The target was an acetyltransferase from Prevotellaceae.

Target sequence: MEVKVTVNNDGGTVTAYEEGTQVGQLDFVFMQGGLSIEHTRTFKGHEGKGVAGDLVQAATDYAVDHNLKVRPLCSYAEAWYERHPQYSGMLV

Starting nanobody, numbered sequentially along the chain: QVQLQESGGGLVQAGGSLRLSCAASGNISSILLTGWYRQAPGKEREFVAGILSNGNTSYADSVKGRFTISRDNAKNTVYLQMNSLKPEDTAVYYCAVELLRTRNYGSEYNYWGQGTQVTVSS

Backbone model:
């Protein structure tokens, strides 16, 4: 599975692909000193394969690489960070 | 491939201090996170402390205020300073790294050291 981060002035998306087909998407917005994860979804037929976790991981990688904090506003992302305490220093 | 070497474990009296070291070698340019975990006999491995490539740190509640994680980039080494040690801190301590997923697609993202024993006597 491949993931792509696309960024604009106000935020961006993380998109996940299997064999060229998009299987999930995460939406984030920029805020002072960070990004807020607003939505995380896995497309129908691709559930239970860890797509949403891979999307949050990629958003986290992007945030660390760009020295941004993370507000996990969506419930999936919030739960993901609870399961990954090694990333708790990222949170706002 | 990343190789990790822990050192600095040993026997210490309660209230004492130890400093653990984790030296990283190999393809280390894509390390996102270096962390310390510990496992006592009969218990699950638990997160202790971590440092991100951007310098942000995280600590388990049980060690906050007593343990400090730090990094020396020139030596590619991460340290865990453990102060005010308690018998409950007795465990094998493991260093681990997580790599950036986007720069390591199709390979391992997680690497672990061999562990170093810390024993705190009363």
């Amino acid at each position: 599975m491949e993931v792509k981060v696309t960024v604009n002035n106000d935020g961006g998306t993380v998109t996940a692909y299997e064999e060229g087909t998009q299987v999930g998407q995460l939406d984030f917005v920029f805020m002072q000193g960070g990004l807020s994860i607003e939505h995380t979804r896995t497309f129908k037929g691709h559930e239970g394969k860890g797509v949403a976790g891979d999307l949050v991981q990629a958003a986290t990688d992007y945030a660390v690489d760009h020295n941004l904090k993370v507000r996990p506003l969506c419930s999936y992302a919030e739960a993901w960070y609870e399961r990954h305490p090694q990333y708790s220093g990222m949170l706002v | 491939q990343v190789q990790l070497q822990e050192s600095g474990g040993g026997l210490v009296q309660a209230g004492g201090s130890l400093r653990l070291s984790c030296a990283a070698s190999g393809n280390i340019s894509s390390i996102l996170l270096t962390g310390w975990y510990r496992q006592a006999p009969g218990k699950e491995r638990e997160f202790v402390a971590g440092i991100l490539s951007n310098g942000n740190t995280s600590y388990a509640d049980s060690v906050k205020g007593r343990f400090t994680i730090s990094r020396d980039n020139a030596k590619n080494t991460v340290y865990l300073q453990m102060n005010s040690l308690k018998p409950e801190d007795t465990a094998v301590y493991y260093c681990a790294v997580e790599l950036l997923r986007t720069r390591n697609y199709g390979s391992e993202y997680n690497y672990w050291g061999q562990g170093t024993q810390v024993t705190v006597s009363s």

All structures and outcomes here were computed, not measured in experiments.

The first step changed the nanobody's Leu52 to Arg in CDR2, where the leucine packed against the target's Val64, Tyr87 and Met90. The mutation was predicted to diminish binding sharply, and the starting design remained the incumbent. The model could no longer place the nanobody reliably, probably because this hydrophobic patch offered a buried charge no partner.

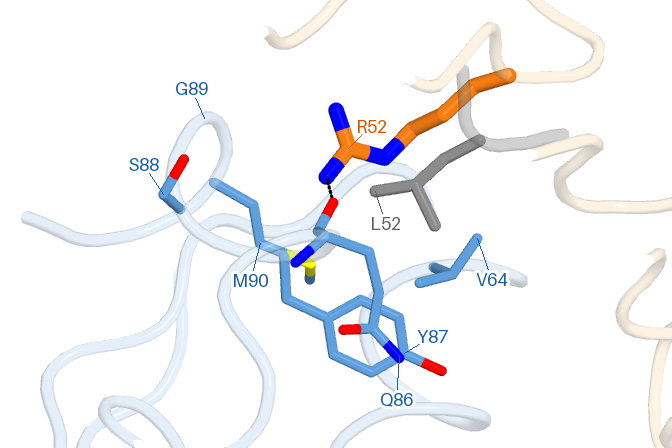
Leu52 to Arg near the target's Val64, Tyr87 and Met90, with the old side chain gray, the new one orange and target residues blue. In every panel, a dashed line is a polar contact in that particular model; the text counts only contacts that most of the models share.

The second step combined Leu32 to Val in CDR1, Leu52 to Pro, and Tyr105 to Phe in CDR3. On the target, Leu32 touched Asp61, Val64 and Tyr87, Leu52 shared the latter two, and Tyr105 lay against Met1 and Glu2. The variant was a far poorer predicted binder, with no dependable pose. Shortening both leucines may have hollowed out the hydrophobic contact.

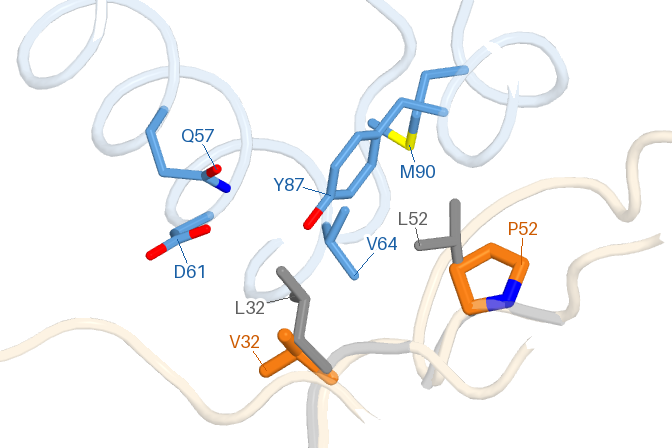
Leu32 to Val and Leu52 to Pro, laid onto the earlier pose, near the target's Asp61, Val64, Tyr87 and Met90.

Next came Asn56 to Leu and Ser58 to Asn in CDR2, with Thr102 to Val in CDR3. Asn56 grazed the target's Lys69, Gly89 and Met90, and Thr102 grazed Asp61. Ser58 hydrogen-bonded to the backbone of Gln86, Ser88 and Gly89, and to the Ser88 side chain. By the model, this variant was much less likely to bind. The pose shifted, with Leu56 against Lys69 and Gly89 and Val102 free. Asn58 bonded to Ser88 and the Pro85 backbone, but serine's three backbone bonds were gone, a plausible cost.

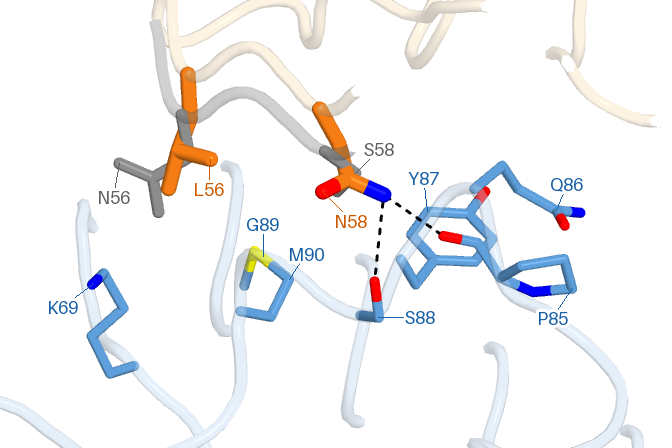
Ser58 to Asn and Asn56 to Leu beside the target's Lys69 and Pro85 through Met90.

The fourth step made Ser53 to Thr in CDR2, Ser58 to Pro and Thr102 to Lys. Ser53 only brushed the target's Val64, while Ser58 and Thr102 sat as before. Predicted binding diminished. Thr53 still brushed Val64, Lys102 skimmed Val3, and CDR3 rearranged its bonds, with Arg101 gaining a salt bridge to Asp61. Pro58 rested on Gln86 but could donate no hydrogen bonds, which may have outweighed that gain.

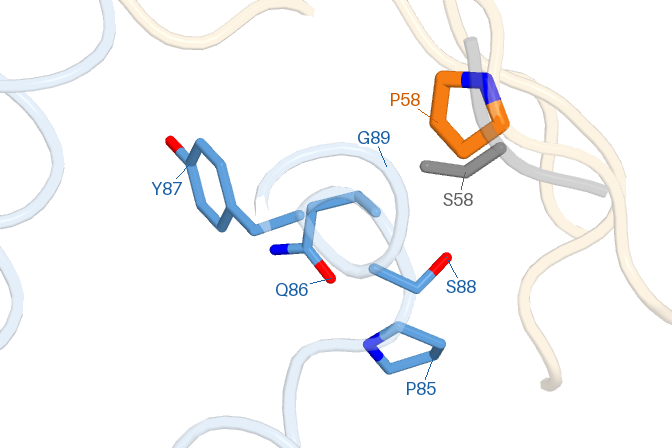
Ser58 to Pro beside the target's Pro85 through Gly89.

Tyr105 to Thr then replaced the ring lying on the target's Met1 and Glu2. Predicted binding was essentially unchanged, and the incumbent stayed. Thr105 made no lasting contact, suggesting that packing on the target's N-terminus contributed little.

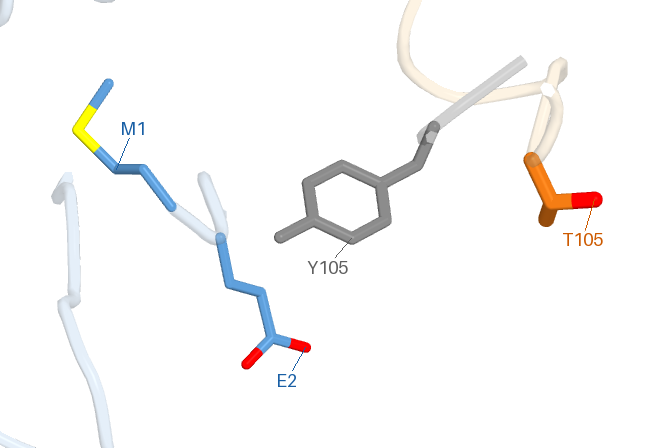
Tyr105 to Thr near the target's Met1 and Glu2.

In CDR2, Asn54 to Ala trimmed a side chain that packed on the target's Val64. The result was a much poorer predicted binder. Ala54 touched Asn67 instead, and the nanobody's Asn56 gained a bond to the Gly89 backbone. Asparagine's particular shape and polar amide apparently suited this spot better.

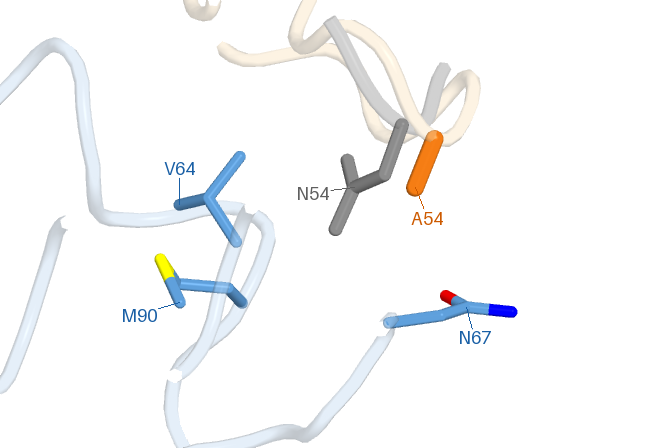
Asn54 to Ala near the target's Val64, Asn67 and Met90.

The seventh step joined Ser53 to Gly, Ser58 to Ala and Arg103 to Leu. The serines still brushed Val64 and bonded to the target's Gln86, Ser88 and Gly89, respectively, while Arg103 in CDR3 formed a salt bridge with Asp65. The set was predicted to diminish binding. Gly53 stayed near Val64, Ala58 made only faint contacts, Leu103 made no steady ones, and the nanobody's Glu98 lost its bond to Gln86. Any of the lost polar contacts could have been responsible.

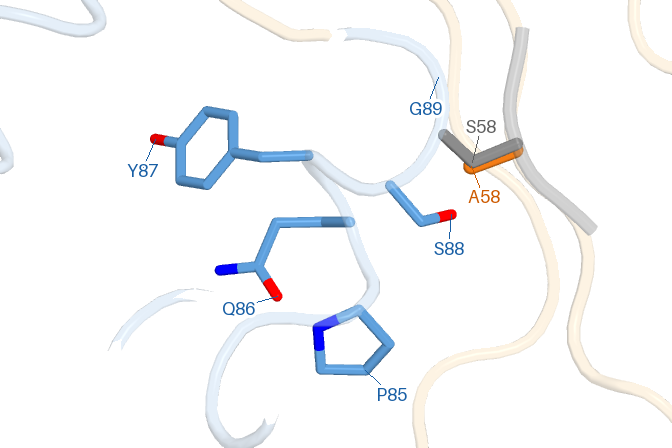
Ser58 to Ala beside the target's Pro85 through Gly89.

Leu33 to Ile in CDR1, Ser53 to Asn, and Glu98 to Tyr in CDR3 followed. Leu33 packed on the target's Gln86, Ser53 lay near Val64, and Glu98 hydrogen-bonded to Gln86 and Tyr87. Binding became far less likely by the model, which found no convincing pose. Replacing Glu98's carboxylate with a bulky ring was a possible cause, though it was not tested alone.

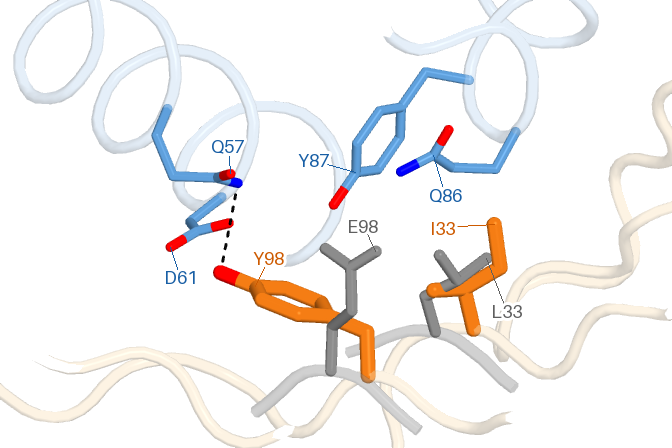
Glu98 to Tyr and Leu33 to Ile near the target's Gln57, Asp61, Gln86 and Tyr87.

The ninth step tried Leu32 to Ile, Asn54 to Ile and Ser58 to Asn, altering two residues that touched the target's Val64 along with the backbone-bonding serine. It was predicted to diminish binding greatly. Ile32 kept Asp61 but lost Val64 and Tyr87, Ile54 touched Val64 and Asn67, and Asn58 again bonded only to Pro85 and Ser88. Both packing and hydrogen bonding seemed to suffer.

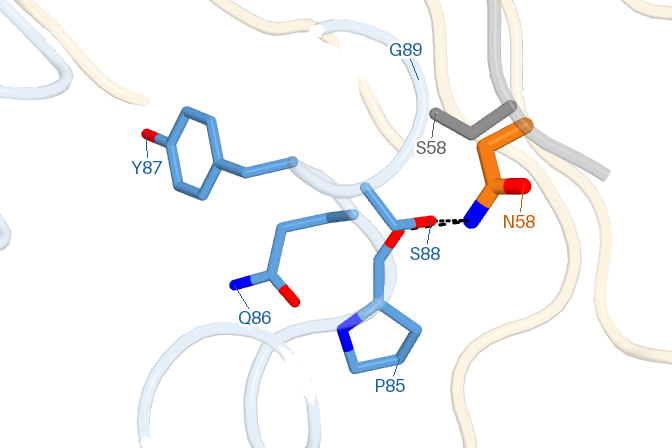
Ser58 to Asn beside the target's Pro85 through Gly89.

Tyr105 to Val again removed the ring from the target's Met1 and Glu2. The variant was about as likely to bind as the incumbent, by the model, and did not replace it. Like threonine, valine held no steady contact, again implying that this packing was dispensable.

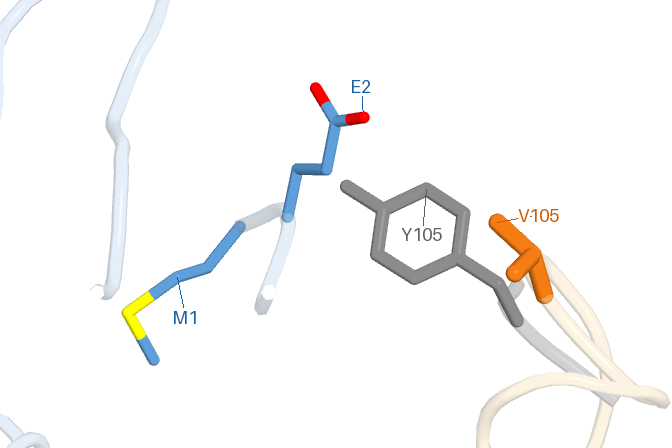
Tyr105 to Val near the target's Met1 and Glu2.

Leu33 to Thr put a smaller, polar residue where leucine had met the target's Gln86. This was predicted to boost binding, and the variant became the incumbent. Thr33 packed on Tyr87, and the nanobody's Asn56 now packed on Met90. A slight reseating of the loops may have explained the gain.

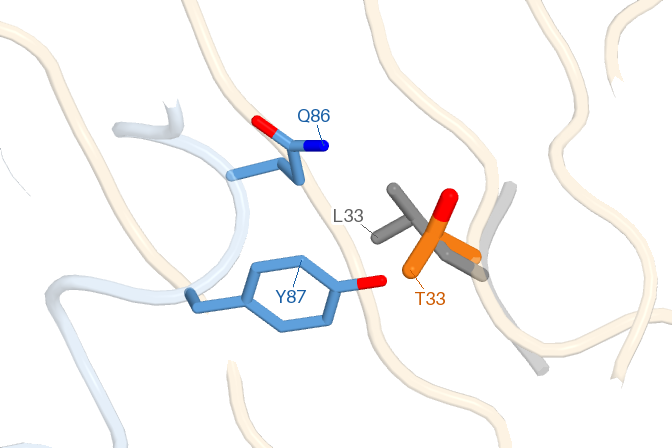
Leu33 to Thr near the target's Gln86 and Tyr87.

The twelfth step was Arg103 to Tyr. In the new incumbent, this arginine no longer paired with the target's Asp65 and merely grazed Glu2. Predicted binding held level, so the mutation was not kept. Tyr103 found no stable partner and Tyr105 left Glu2, consistent with both being peripheral here.

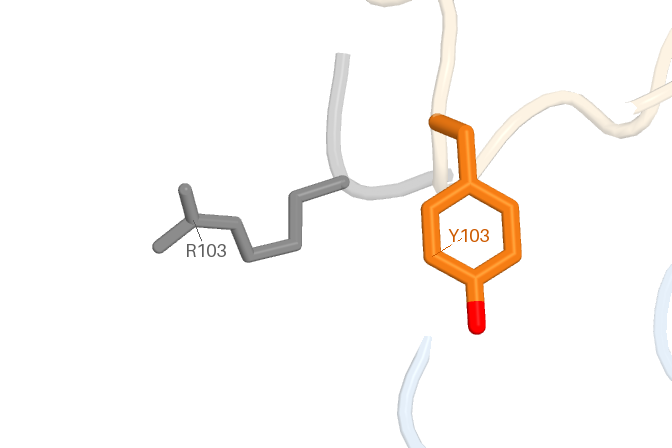
Arg103 to Tyr, with the old binder laid onto the new pose and no target residue close enough to draw.

Leu100 to Arg, in CDR3, replaced a hydrophobic side chain resting on the target's Asp61. The variant was a better predicted binder and took over as incumbent. Arg100 packed against Asp65 and formed a salt bridge with it, while the nanobody's Asn54 gained a bond to the Val64 backbone. Unlike the patch facing position 52, this acidic helix face could pair with a positive charge, the likely source of the benefit.

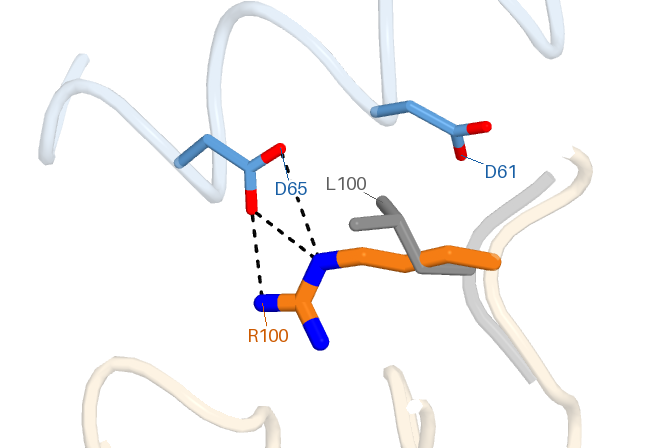
Leu100 to Arg near the target's Asp61 and Asp65.

Thr33 to Ser, Asn54 to Gly and Ser58 to Asn came next. Thr33 packed on the target's Tyr87, Asn54 bonded to Val64 and Asn67, and Ser58 retained its original network. The model judged binding much less likely and gave no trustworthy pose. Disturbing three contact points at once was probably too much.

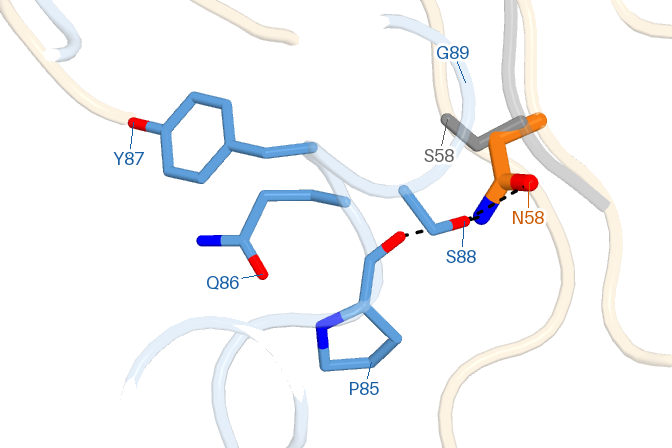
Ser58 to Asn beside the target's Pro85 through Gly89.

Ser58 to Tyr, on its own, replaced the serine bonded to the target's Gln86, Ser88 and Gly89. Predicted binding diminished steeply. Tyr58 lay against Ser88 and Gly89 without those bonds, and the nanobody's Asn56 lost its backbone bonds to Gly89 and Met90. The site appeared to need a hydroxyl held close to the main chain.

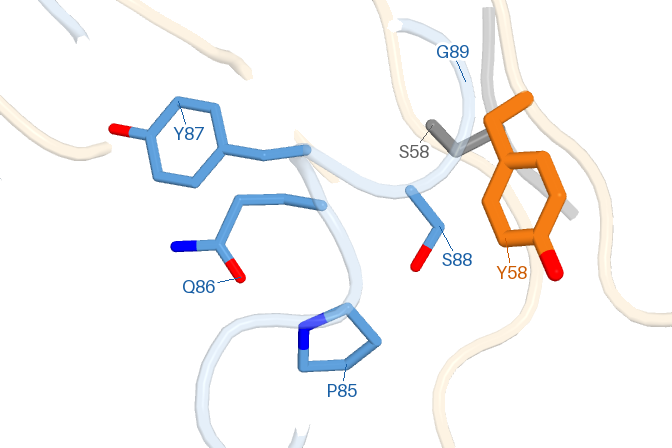
Ser58 to Tyr beside the target's Pro85 through Gly89.

The sixteenth step combined Leu32 to Phe, Thr33 to Phe, and Glu108 to His in CDR3. Leu32 now packed on the target's Val64 and Tyr87, Thr33 on Tyr87, and Glu108 on nothing consistently. Together they were predicted to boost binding, giving a new incumbent that retained Arg100. Phe32 spanned Asp61, Val64 and Tyr87, Phe33 met Gln86, and His108 packed on Gln57 and Asp61, hydrogen-bonding to the latter. Arg100 and Tyr105 also packed on Asp61, although Asn54 and Ser58 each lost a bond. Fuller packing and one less negative charge near the acidic helix may both have helped, but no mutation could be credited individually.

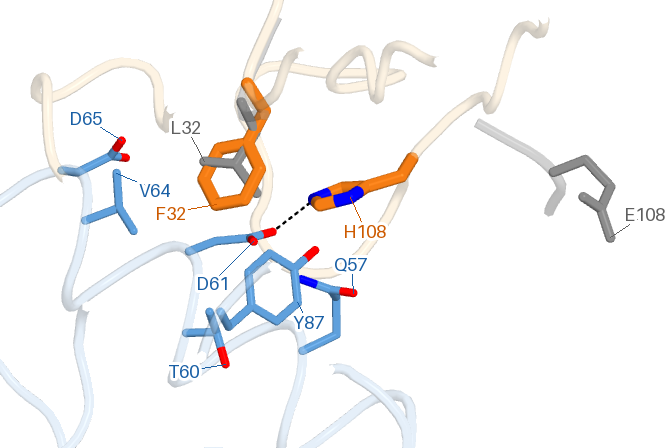
Leu32 to Phe and Glu108 to His near the target's Gln57, Asp61, Val64, Asp65 and Tyr87.

Ser58 to Tyr was then repeated in this background, where the serine packed on the target's Gln86 and kept its three backbone bonds. The outcome was a far poorer predicted binder. Tyr58 packed only on Gly89, and Asn56 lost Met90, so the other mutations seemingly had not relaxed the need for serine.

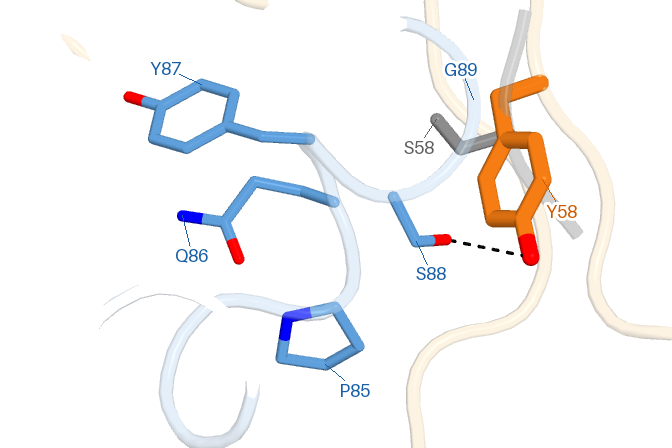
Ser58 to Tyr beside the target's Pro85 through Gly89.

The best design was therefore the one from the sixteenth step, carrying Leu32 to Phe, Leu33 to Phe (by way of Thr), Leu100 to Arg and Glu108 to His. It was a far better predicted binder than the start, with a confidently modelled interface.

Final sequence: QVQLQESGGGLVQAGGSLRLSCAASGNISSIFFTGWYRQAPGKEREFVAGILSNGNTSYADSVKGRFTISRDNAKNTVYLQMNSLKPEDTAVYYCAVELRRTRNYGSHYNYWGQGTQVTVSS

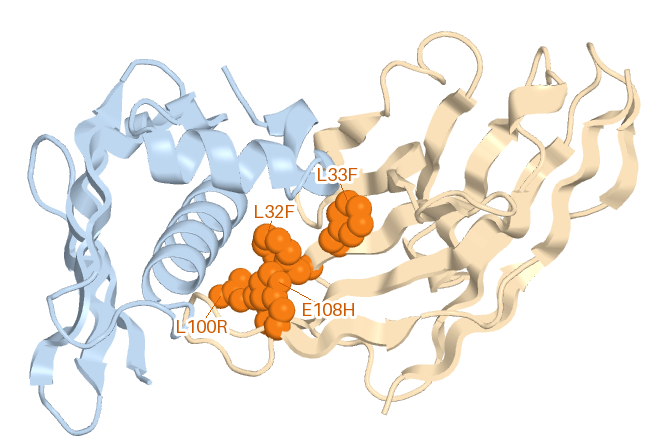
The final complex, with the target pale blue, the nanobody pale orange and side chains differing from the start as orange spheres.

The predictions favored a binder that met three features of this target. The hydrophobic patch of Val64, Tyr87 and Met90 suited ample nonpolar side chains, Phe32 and Leu52, flanked by Asn54. The segment from Pro85 to Gly89 suited precise hydrogen bonds from Ser58 and Glu98, with Phe33 and the framework's Phe47 packed alongside. The acidic helix bearing Asp61 and Asp65 suited positive charge and hydrogen-bond donors, supplied by Arg100 and His108. Positions 103 and 105 tolerated change when tested alone, though Tyr105 later packed more extensively. The predictions argued against putting a charge at 52, shrinking Asn54 or replacing Ser58, since every variant that did so fared worse.